# Nanobody variants against an Hpt domain-containing protein

The target is an Hpt domain-containing protein from Eubacteriales: MTLRECYETVGGSYDRVVERLGSAALVDKYIRRVPGDRSYQMLLDAMAAHREEEAFRAAHTLKGFCLTLGLDDLASSAGELTEALRHGRTPEADGLLRKVTADYERTVRAIAQLPARKESAGHI

Starting nanobody, numbered sequentially along the chain: QVQLVESGGGLVQVGGSLRLSCVVSGSIFDTSIAGWYRQAPGKRREMVADIDMYGETDYAGSVKGRFTISRDNAKKTSYLQMNNVKPEDTGVYYCRLVADRKYWGQGTQVTVSS

Computed backbone of the complex, before any changes:
């Protein structure tokens, strides 16, 4: 899977994110950090524990992270969940969380199919 | 609307220090990549330092070991600590933020005098 194909899978624009971040090499560097980002797991934990303010902050952070990296499907679903949590947990939040989870899993799966970077190929 | 305001520029002696600050209006700072660029007269704008949302840094080779970028998300501020400055560090320093798009400050002048 190429970096361009990865962005097609996540509903983003490869050309726009390359322009925004400055190069394909920088996009490649940052997209690989997505599986290590803690905001998704923090969102899951807070939702399961009914810690509503924490869940809101985690969803908001996830949205911002996705906007920066051009992960547009996940940015949109995280944004919808953010609004459903802003003033307390609404009845819609569980369905919106399932949408976030589907978008997140698709995103991480696509990133996992990228080839190893040449700059790091000599060291594991 | 997002605004970036640089401060801390001015005159500094060779070998001296300056600290530049960039205050960002808005919560987008926390999930952004913050950076500093500079432009000397007659030259292209060049990257000086970046710091990502995880706190990981990258530097131009010409400033490694002398300059330190940092961020404070509570204050929505990025900092460039410039130590052991050289005449070639003279230029206009621009704060840059990468979020949903690129944002630039107006720039602050740094002049290194011998």

All structures and outcomes are computed predictions, with no laboratory measurement behind them.

## 1. M53W+Y54R+V98S

Variant M53W+Y54R+V98S shows a predicted gain in affinity over the starting nanobody. In CDR2, Trp53 keeps methionine's contact with target Phe65, exchanges Thr68 for Leu69 and hydrogen-bonds to Asp37, chemistry suited to a large ring with a polar NH. Arg54 only grazes the target, giving up tyrosine's packing and bond to Asp37. In CDR3, Ser98 replaces packing against target Arg20 with a hydrogen bond to its backbone.

Binder Asp50 also gains bonds to target Lys29 and Tyr30. No single mutation can be credited, and the variant becomes the template for further mutations.

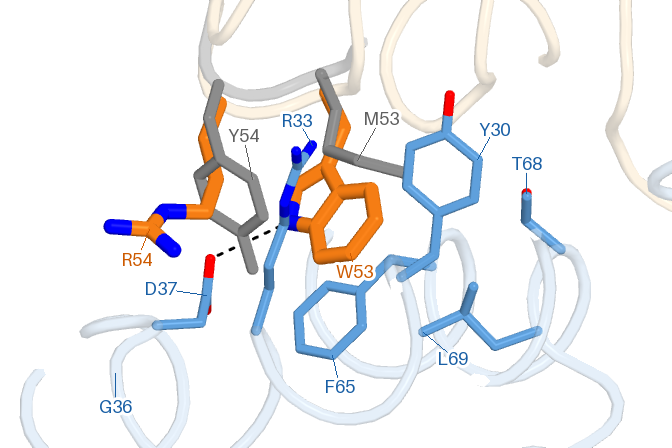
M53W+Y54R near target Arg33, Asp37, Phe65 and Leu69, with old side chains gray, new ones orange and target residues blue. Each close-up shows one of several predicted models, with close polar atoms joined by dashes; a bond that most other predictions lack is treated as absent in the text.

## 2. S27Y+D52N+K102L

Against the target, S27Y+D52N+K102L makes for a much worse predicted binder than the template. Asn52 in CDR2 still touches target Tyr30 but loses the salt bridge to Arg33. Leu102 in CDR3 loses the bridge to target Glu19, and Tyr27 in CDR1 finds no stable partner. The missing charge pairs may explain the drop, and the template is kept.

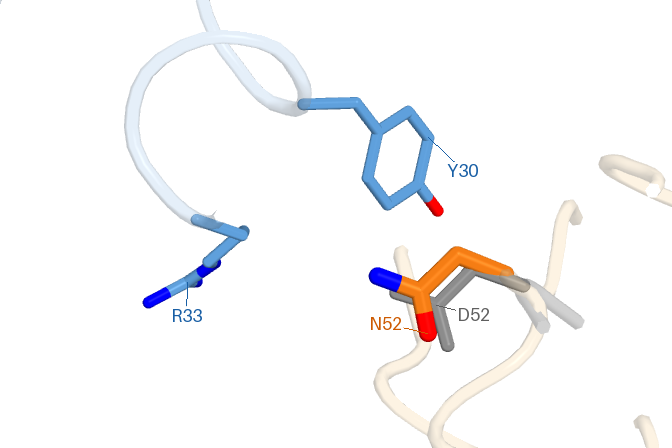
D52N beside target Tyr30 and Arg33.

## 3. E56I+R101G

E56I+R101G is predicted to improve binding to the target. Ile56 in CDR2 gives up glutamate's salt bridge to target Arg33 but still lies against that residue. CDR3 position 101 only brushes target Arg20 before and after, and binder Arg54 gains packing with target Gly36. Removing a positive charge near Arg20 might help, although the contacts offer no clear explanation. Both mutations are carried forward.

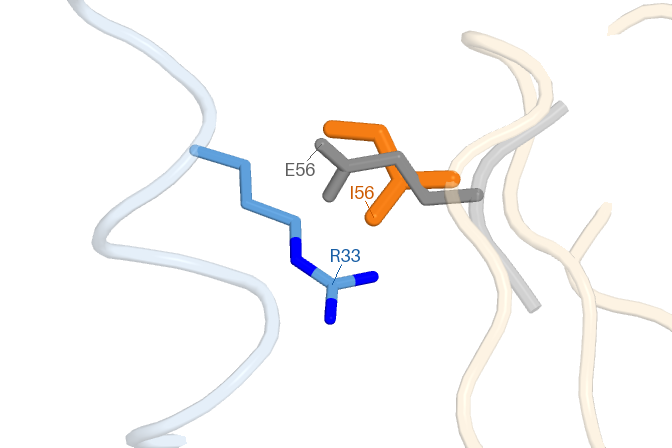
E56I beside target Arg33.

## 4. S32T+R54Y+D100E

S32T+R54Y+D100E is likely a large setback. The template's Arg54 hydrogen-bonds to the backbone of target Arg33 and rests against Gly36 and Asp37. Tyr54 bonds to Asp37 instead, while binder Trp53 loses its own bond there, suggesting competition for one partner. Thr32 in CDR1 stays peripheral, and Glu100 in CDR3 adds a backbone hydrogen bond to target Arg20. None is retained.

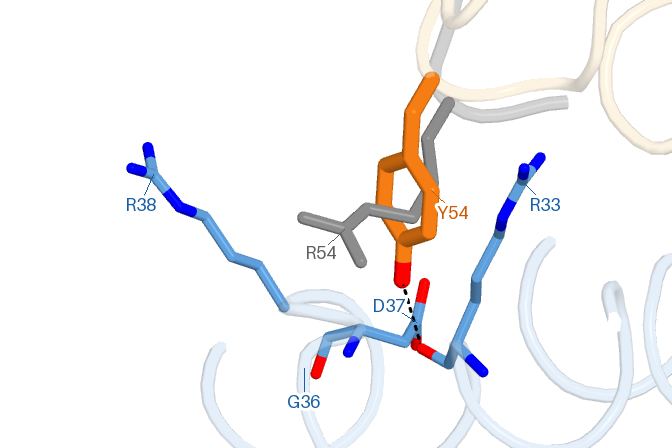
R54Y among target Arg33, Gly36, Asp37 and Arg38.

## 5. D52Y+W53Y

Variant D52Y+W53Y shows a large computed loss in affinity. It cannot be placed reliably on the target, so its contacts are unknown. Tyr52 lacks the charge that paired with target Arg33, and Tyr53 may not reproduce tryptophan's fit among target Asp37, Phe65 and Leu69. The template stands.

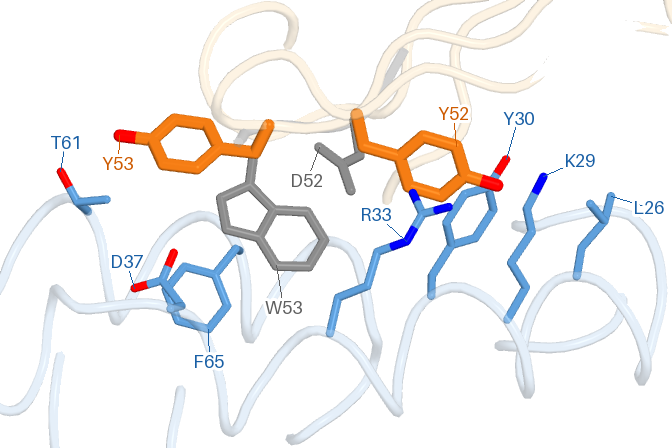
D52Y+W53Y laid onto the template's pose, near target Tyr30, Arg33, Asp37 and Phe65.

## 6. S32E+D50N+I56V

S32E+D50N+I56V is expected to make a much worse binder. Asn50 in CDR2 keeps the hydrogen bond to target Tyr30 but loses the salt bridge to Lys29, which suggests that charge matters here. Val56 still meets target Arg33, and Glu32 hardly reaches target Thr68. Binder Arg54 also loses its hold on target Arg33 and Gly36, so the cause may be distributed. The mutations are dropped.

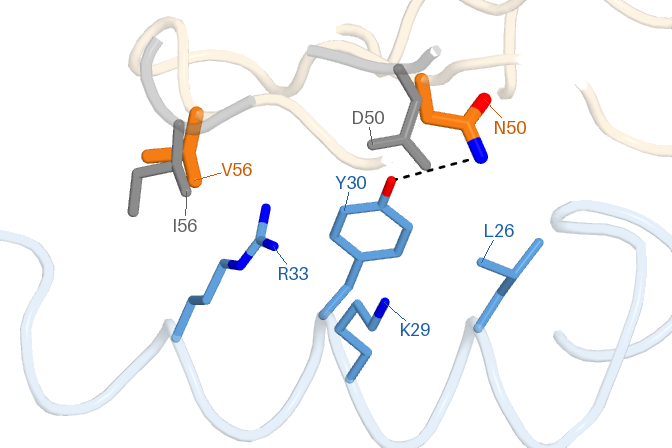
D50N+I56V near target Lys29, Tyr30 and Arg33.

## 7. A34V+S98N+A99S

A34V+S98N+A99S improves modelled binding to the target. In CDR3, Asn98 trades serine's bond to the backbone of target Arg20 for packing against Leu21. Ser99 bonds to Arg20 through its own backbone, where alanine made only glancing contact. Binder Val34 in CDR1 has no lasting target contact, while framework Met47 gains one with target Leu26. A better-seated CDR3 is a plausible reason, and all three mutations enter the template.

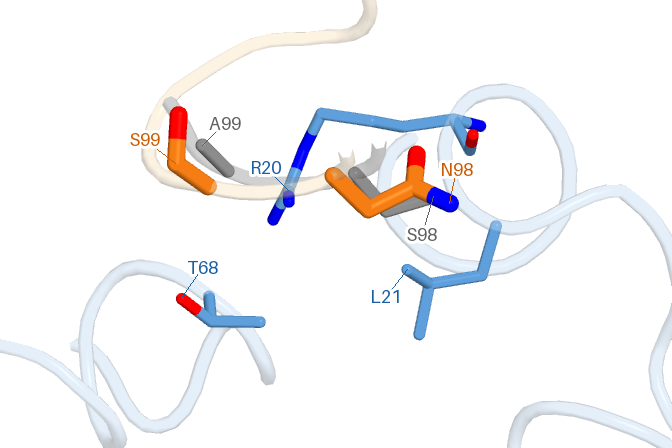
S98N+A99S near target Arg20, Leu21 and Thr68.

## 8. N98V+D100E+K102D

N98V+D100E+K102D is likely a setback. Val98 lies against target Arg20 and Leu21, and Glu100 stays marginal, but binder Ser99 loses its backbone bond to Arg20. Asp102 reverses the charge that paired with target Glu19. The extra nonpolar contact may not compensate for these polar losses, and the template is unchanged.

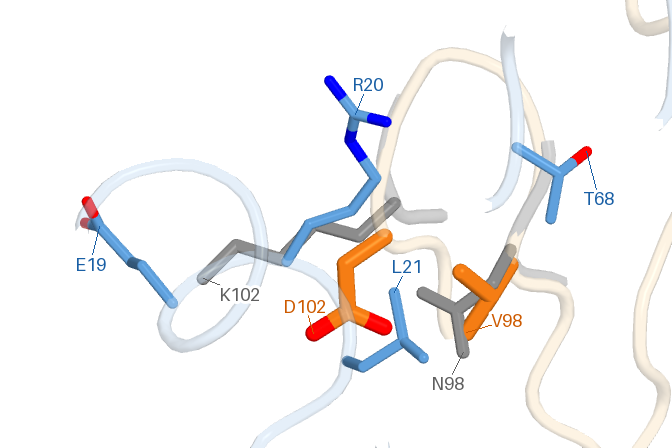
N98V+K102D near target Glu19, Arg20 and Leu21.

## 9. Y59H+R96M

Variant Y59H+R96M shows essentially no change in predicted affinity. CDR2 position 59 only skims the target's C-terminus with either side chain. Met96 in CDR3 loses arginine's hydrogen bond to the backbone of target Arg20, but binder Asn98 picks up such a bond, possibly compensating. The salt bridge from binder Lys102 to target Glu19 also disappears. The variant is not adopted.

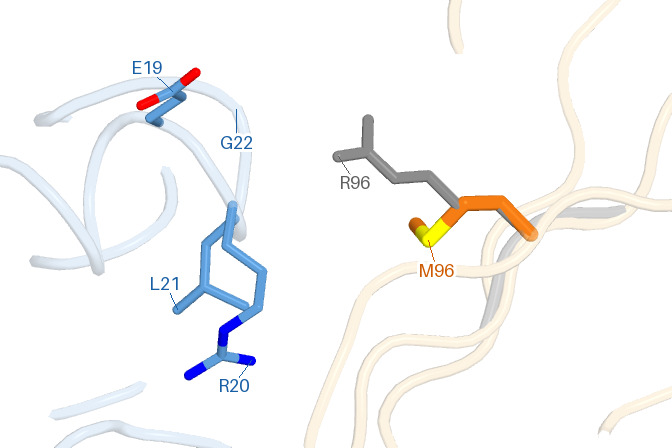
R96M near target Glu19, Arg20, Leu21 and Gly22.

## 10. R54F+I56V+Y59F

Against the target, R54F+I56V+Y59F makes for a far weaker binder in the prediction. Phe54 rests against target Asp37 and Arg38, but its ring cannot supply arginine's hydrogen bond to the Arg33 backbone. The shorter Val56 almost loses target Arg33, and Phe59 has no steady partner. Binder Trp53 also leaves Arg33, so a looser grip around that residue may be responsible. The template is kept.

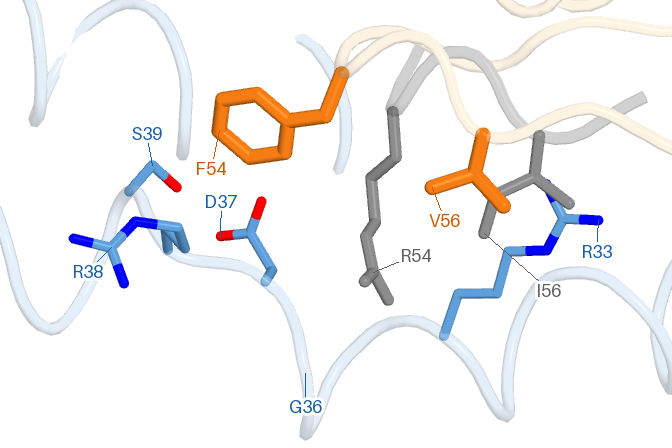
R54F+I56V near target Arg33, Gly36, Asp37 and Arg38.

## 11. D100E+K102S

D100E+K102S does not appreciably move predicted binding. Glu100, like aspartate, only grazes target Arg20. Ser102 loses the salt bridge to target Glu19 but stays against Arg20 and hydrogen-bonds to its backbone. The bridge therefore seems dispensable, at least when another polar contact replaces it. The template stays as it is.

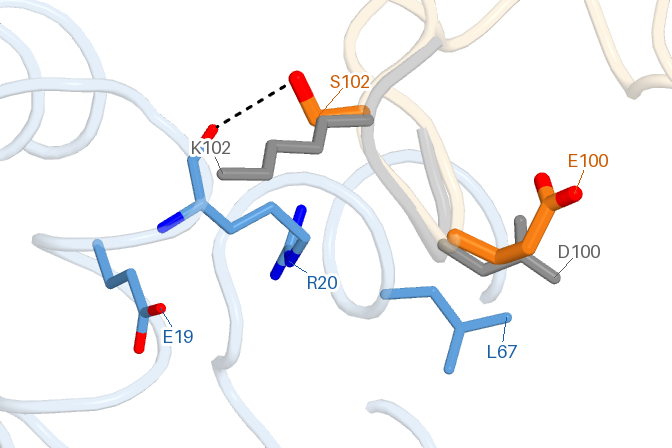
D100E+K102S near target Glu19, Arg20 and Leu67.

## 12. S32L+D50E+Y59F

S32L+D50E+Y59F is likely a major setback. Glu50 preserves the bonds to target Lys29 and Tyr30 but no longer packs against Tyr30, while Leu32 and Phe59 make little or no contact. Binder Met47, Trp53 and Ser99 lose contacts with target Leu26, Val34 and Arg20, respectively. The longer acid or the bulkier Leu32 may disturb the fit, but the contacts do not settle which. The variant is set aside.

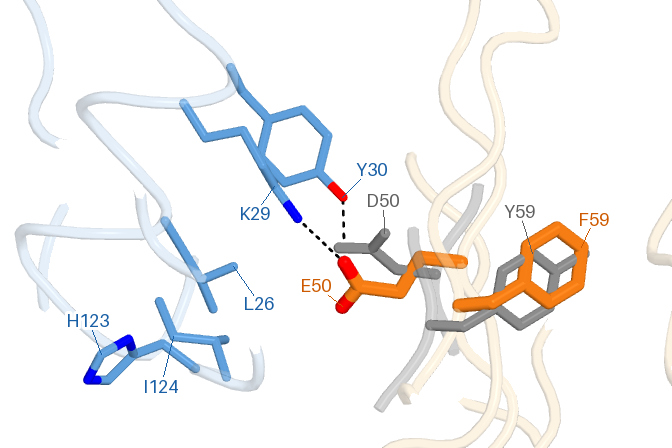
D50E+Y59F with target Lys29, Tyr30, His123 and Ile124.

## 13. W53I+Y59H+S99N

Variant W53I+Y59H+S99N shows a large predicted loss in affinity. Trp53 reaches target Arg33, Val34, Asp37, Phe65 and Leu69, whereas Ile53 retains only Phe65. Asn99 exchanges the bond to target Arg20 for contact with Thr68, and His59 has no stable partner. The binder shifts, and its Thr31 and Ile33 lose contacts with target Thr68. An underfilled site at position 53 probably contributes, and the template stands.

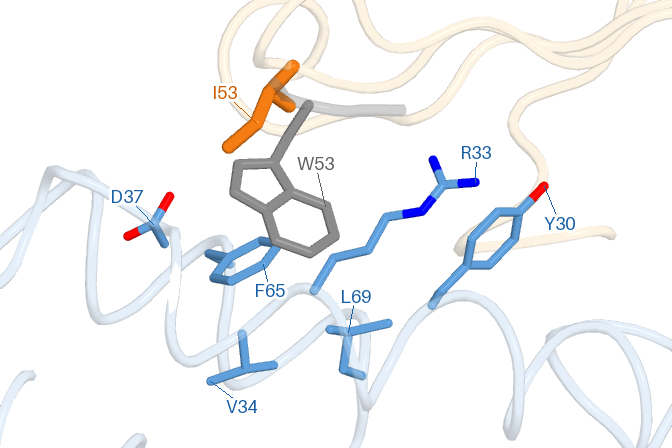
W53I among target Arg33, Val34, Asp37, Phe65 and Leu69.

## 14. D52Y+W53I+R54Q

D52Y+W53I+R54Q is expected to make a far worse binder. No dependable binding arrangement emerges, so new contacts cannot be described. The mutations remove an acid, a large ring and a base that together engage the target helix from Arg33 to Asp37, presumably leaving CDR2 poorly anchored. None is carried forward.

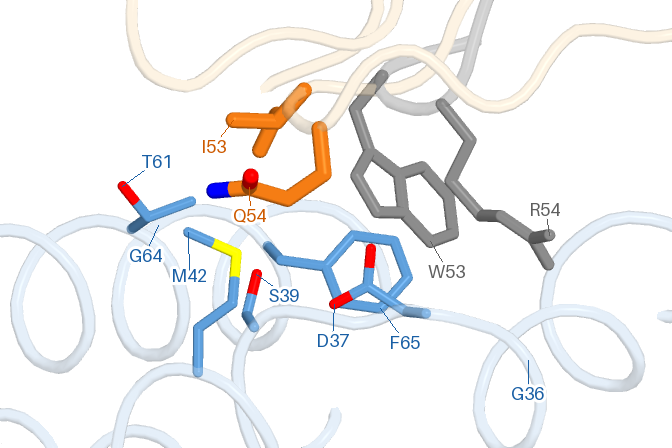
W53I+R54Q with target Gly36, Asp37, Thr61 and Phe65.

## 15. R54D+N98V+S99A

R54D+N98V+S99A strongly impairs modelled binding. Asp54 loses the bond to the backbone of target Arg33 and places a negative charge beside Asp37, where repulsion is likely. Val98 adds packing against target Arg20, but Ala99 lacks serine's backbone bond to it. Binder Trp53 also loses contact with target Arg33 and Val34. The template is retained.

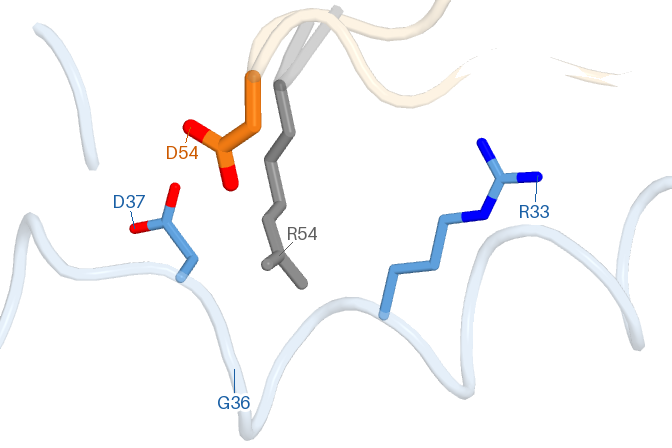
R54D beside target Arg33, Gly36 and Asp37.

## 16. R54H+I56W+K102D

R54H+I56W+K102D is likely a large setback. His54 bonds to target Asp37 instead of the Arg33 backbone, while Trp56 covers target Arg33 and Gly36 and adds a backbone bond to Arg33. Asp102 forfeits the bridge to target Glu19. Binder Trp53 again loses target Arg33 and Val34, suggesting that the new contacts come at the expense of its fit. The mutations are not adopted.

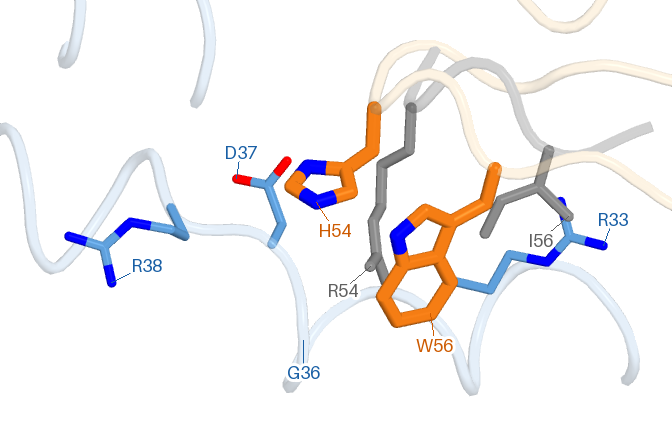
R54H+I56W near target Arg33, Gly36, Asp37 and Arg38.

## Final design and target preferences

The best design is variant 7, which carries A34V+M53W+Y54R+E56I+V98N+A99S+R101G relative to the start. It is predicted to bind far better than the starting nanobody, through a confidently modelled interface.

Final sequence: QVQLVESGGGLVQVGGSLRLSCVVSGSIFDTSIVGWYRQAPGKRREMVADIDWRGITDYAGSVKGRFTISRDNAKKTSYLQMNNVKPEDTGVYYCRLNSDGKYWGQGTQVTVSS

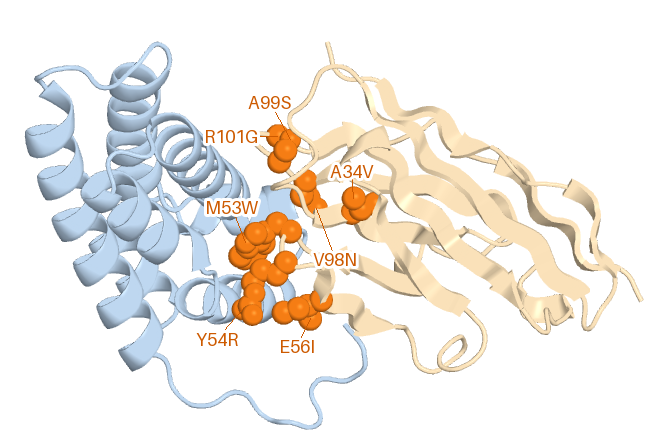
The final complex, with the target pale blue, the binder pale orange and side chains that differ from the start as orange spheres.

Because every variant combines mutations, preferences at single positions are inferences. The predictions favor an interface centered on CDR2. The short acids Asp50, Asp52 and Asp58 pair with target Lys29 and Arg33, and nonpolar Ile56 lies against Arg33. Trp53 spans target Val34, Phe65 and Leu69 while bonding to Asp37, and the long, positive Arg54 reaches the target backbone beside that acid.

In support, binder Thr31 and Ile33 cover the surface around target Thr68, and framework Met47 meets target Leu26. In CDR3, the predictions favor the small polar pair Asn98 and Ser99 against target Leu21 and Arg20. Positions 96, 100 and 102 tolerate some substitution.

The predictions disfavor neutralizing or enlarging binder Asp50 or Asp52, shrinking Trp53 and replacing Arg54. Less certainly, they also argue against enlarging Ser32, returning to valine at 98 or placing an acid at 102 near target Glu19.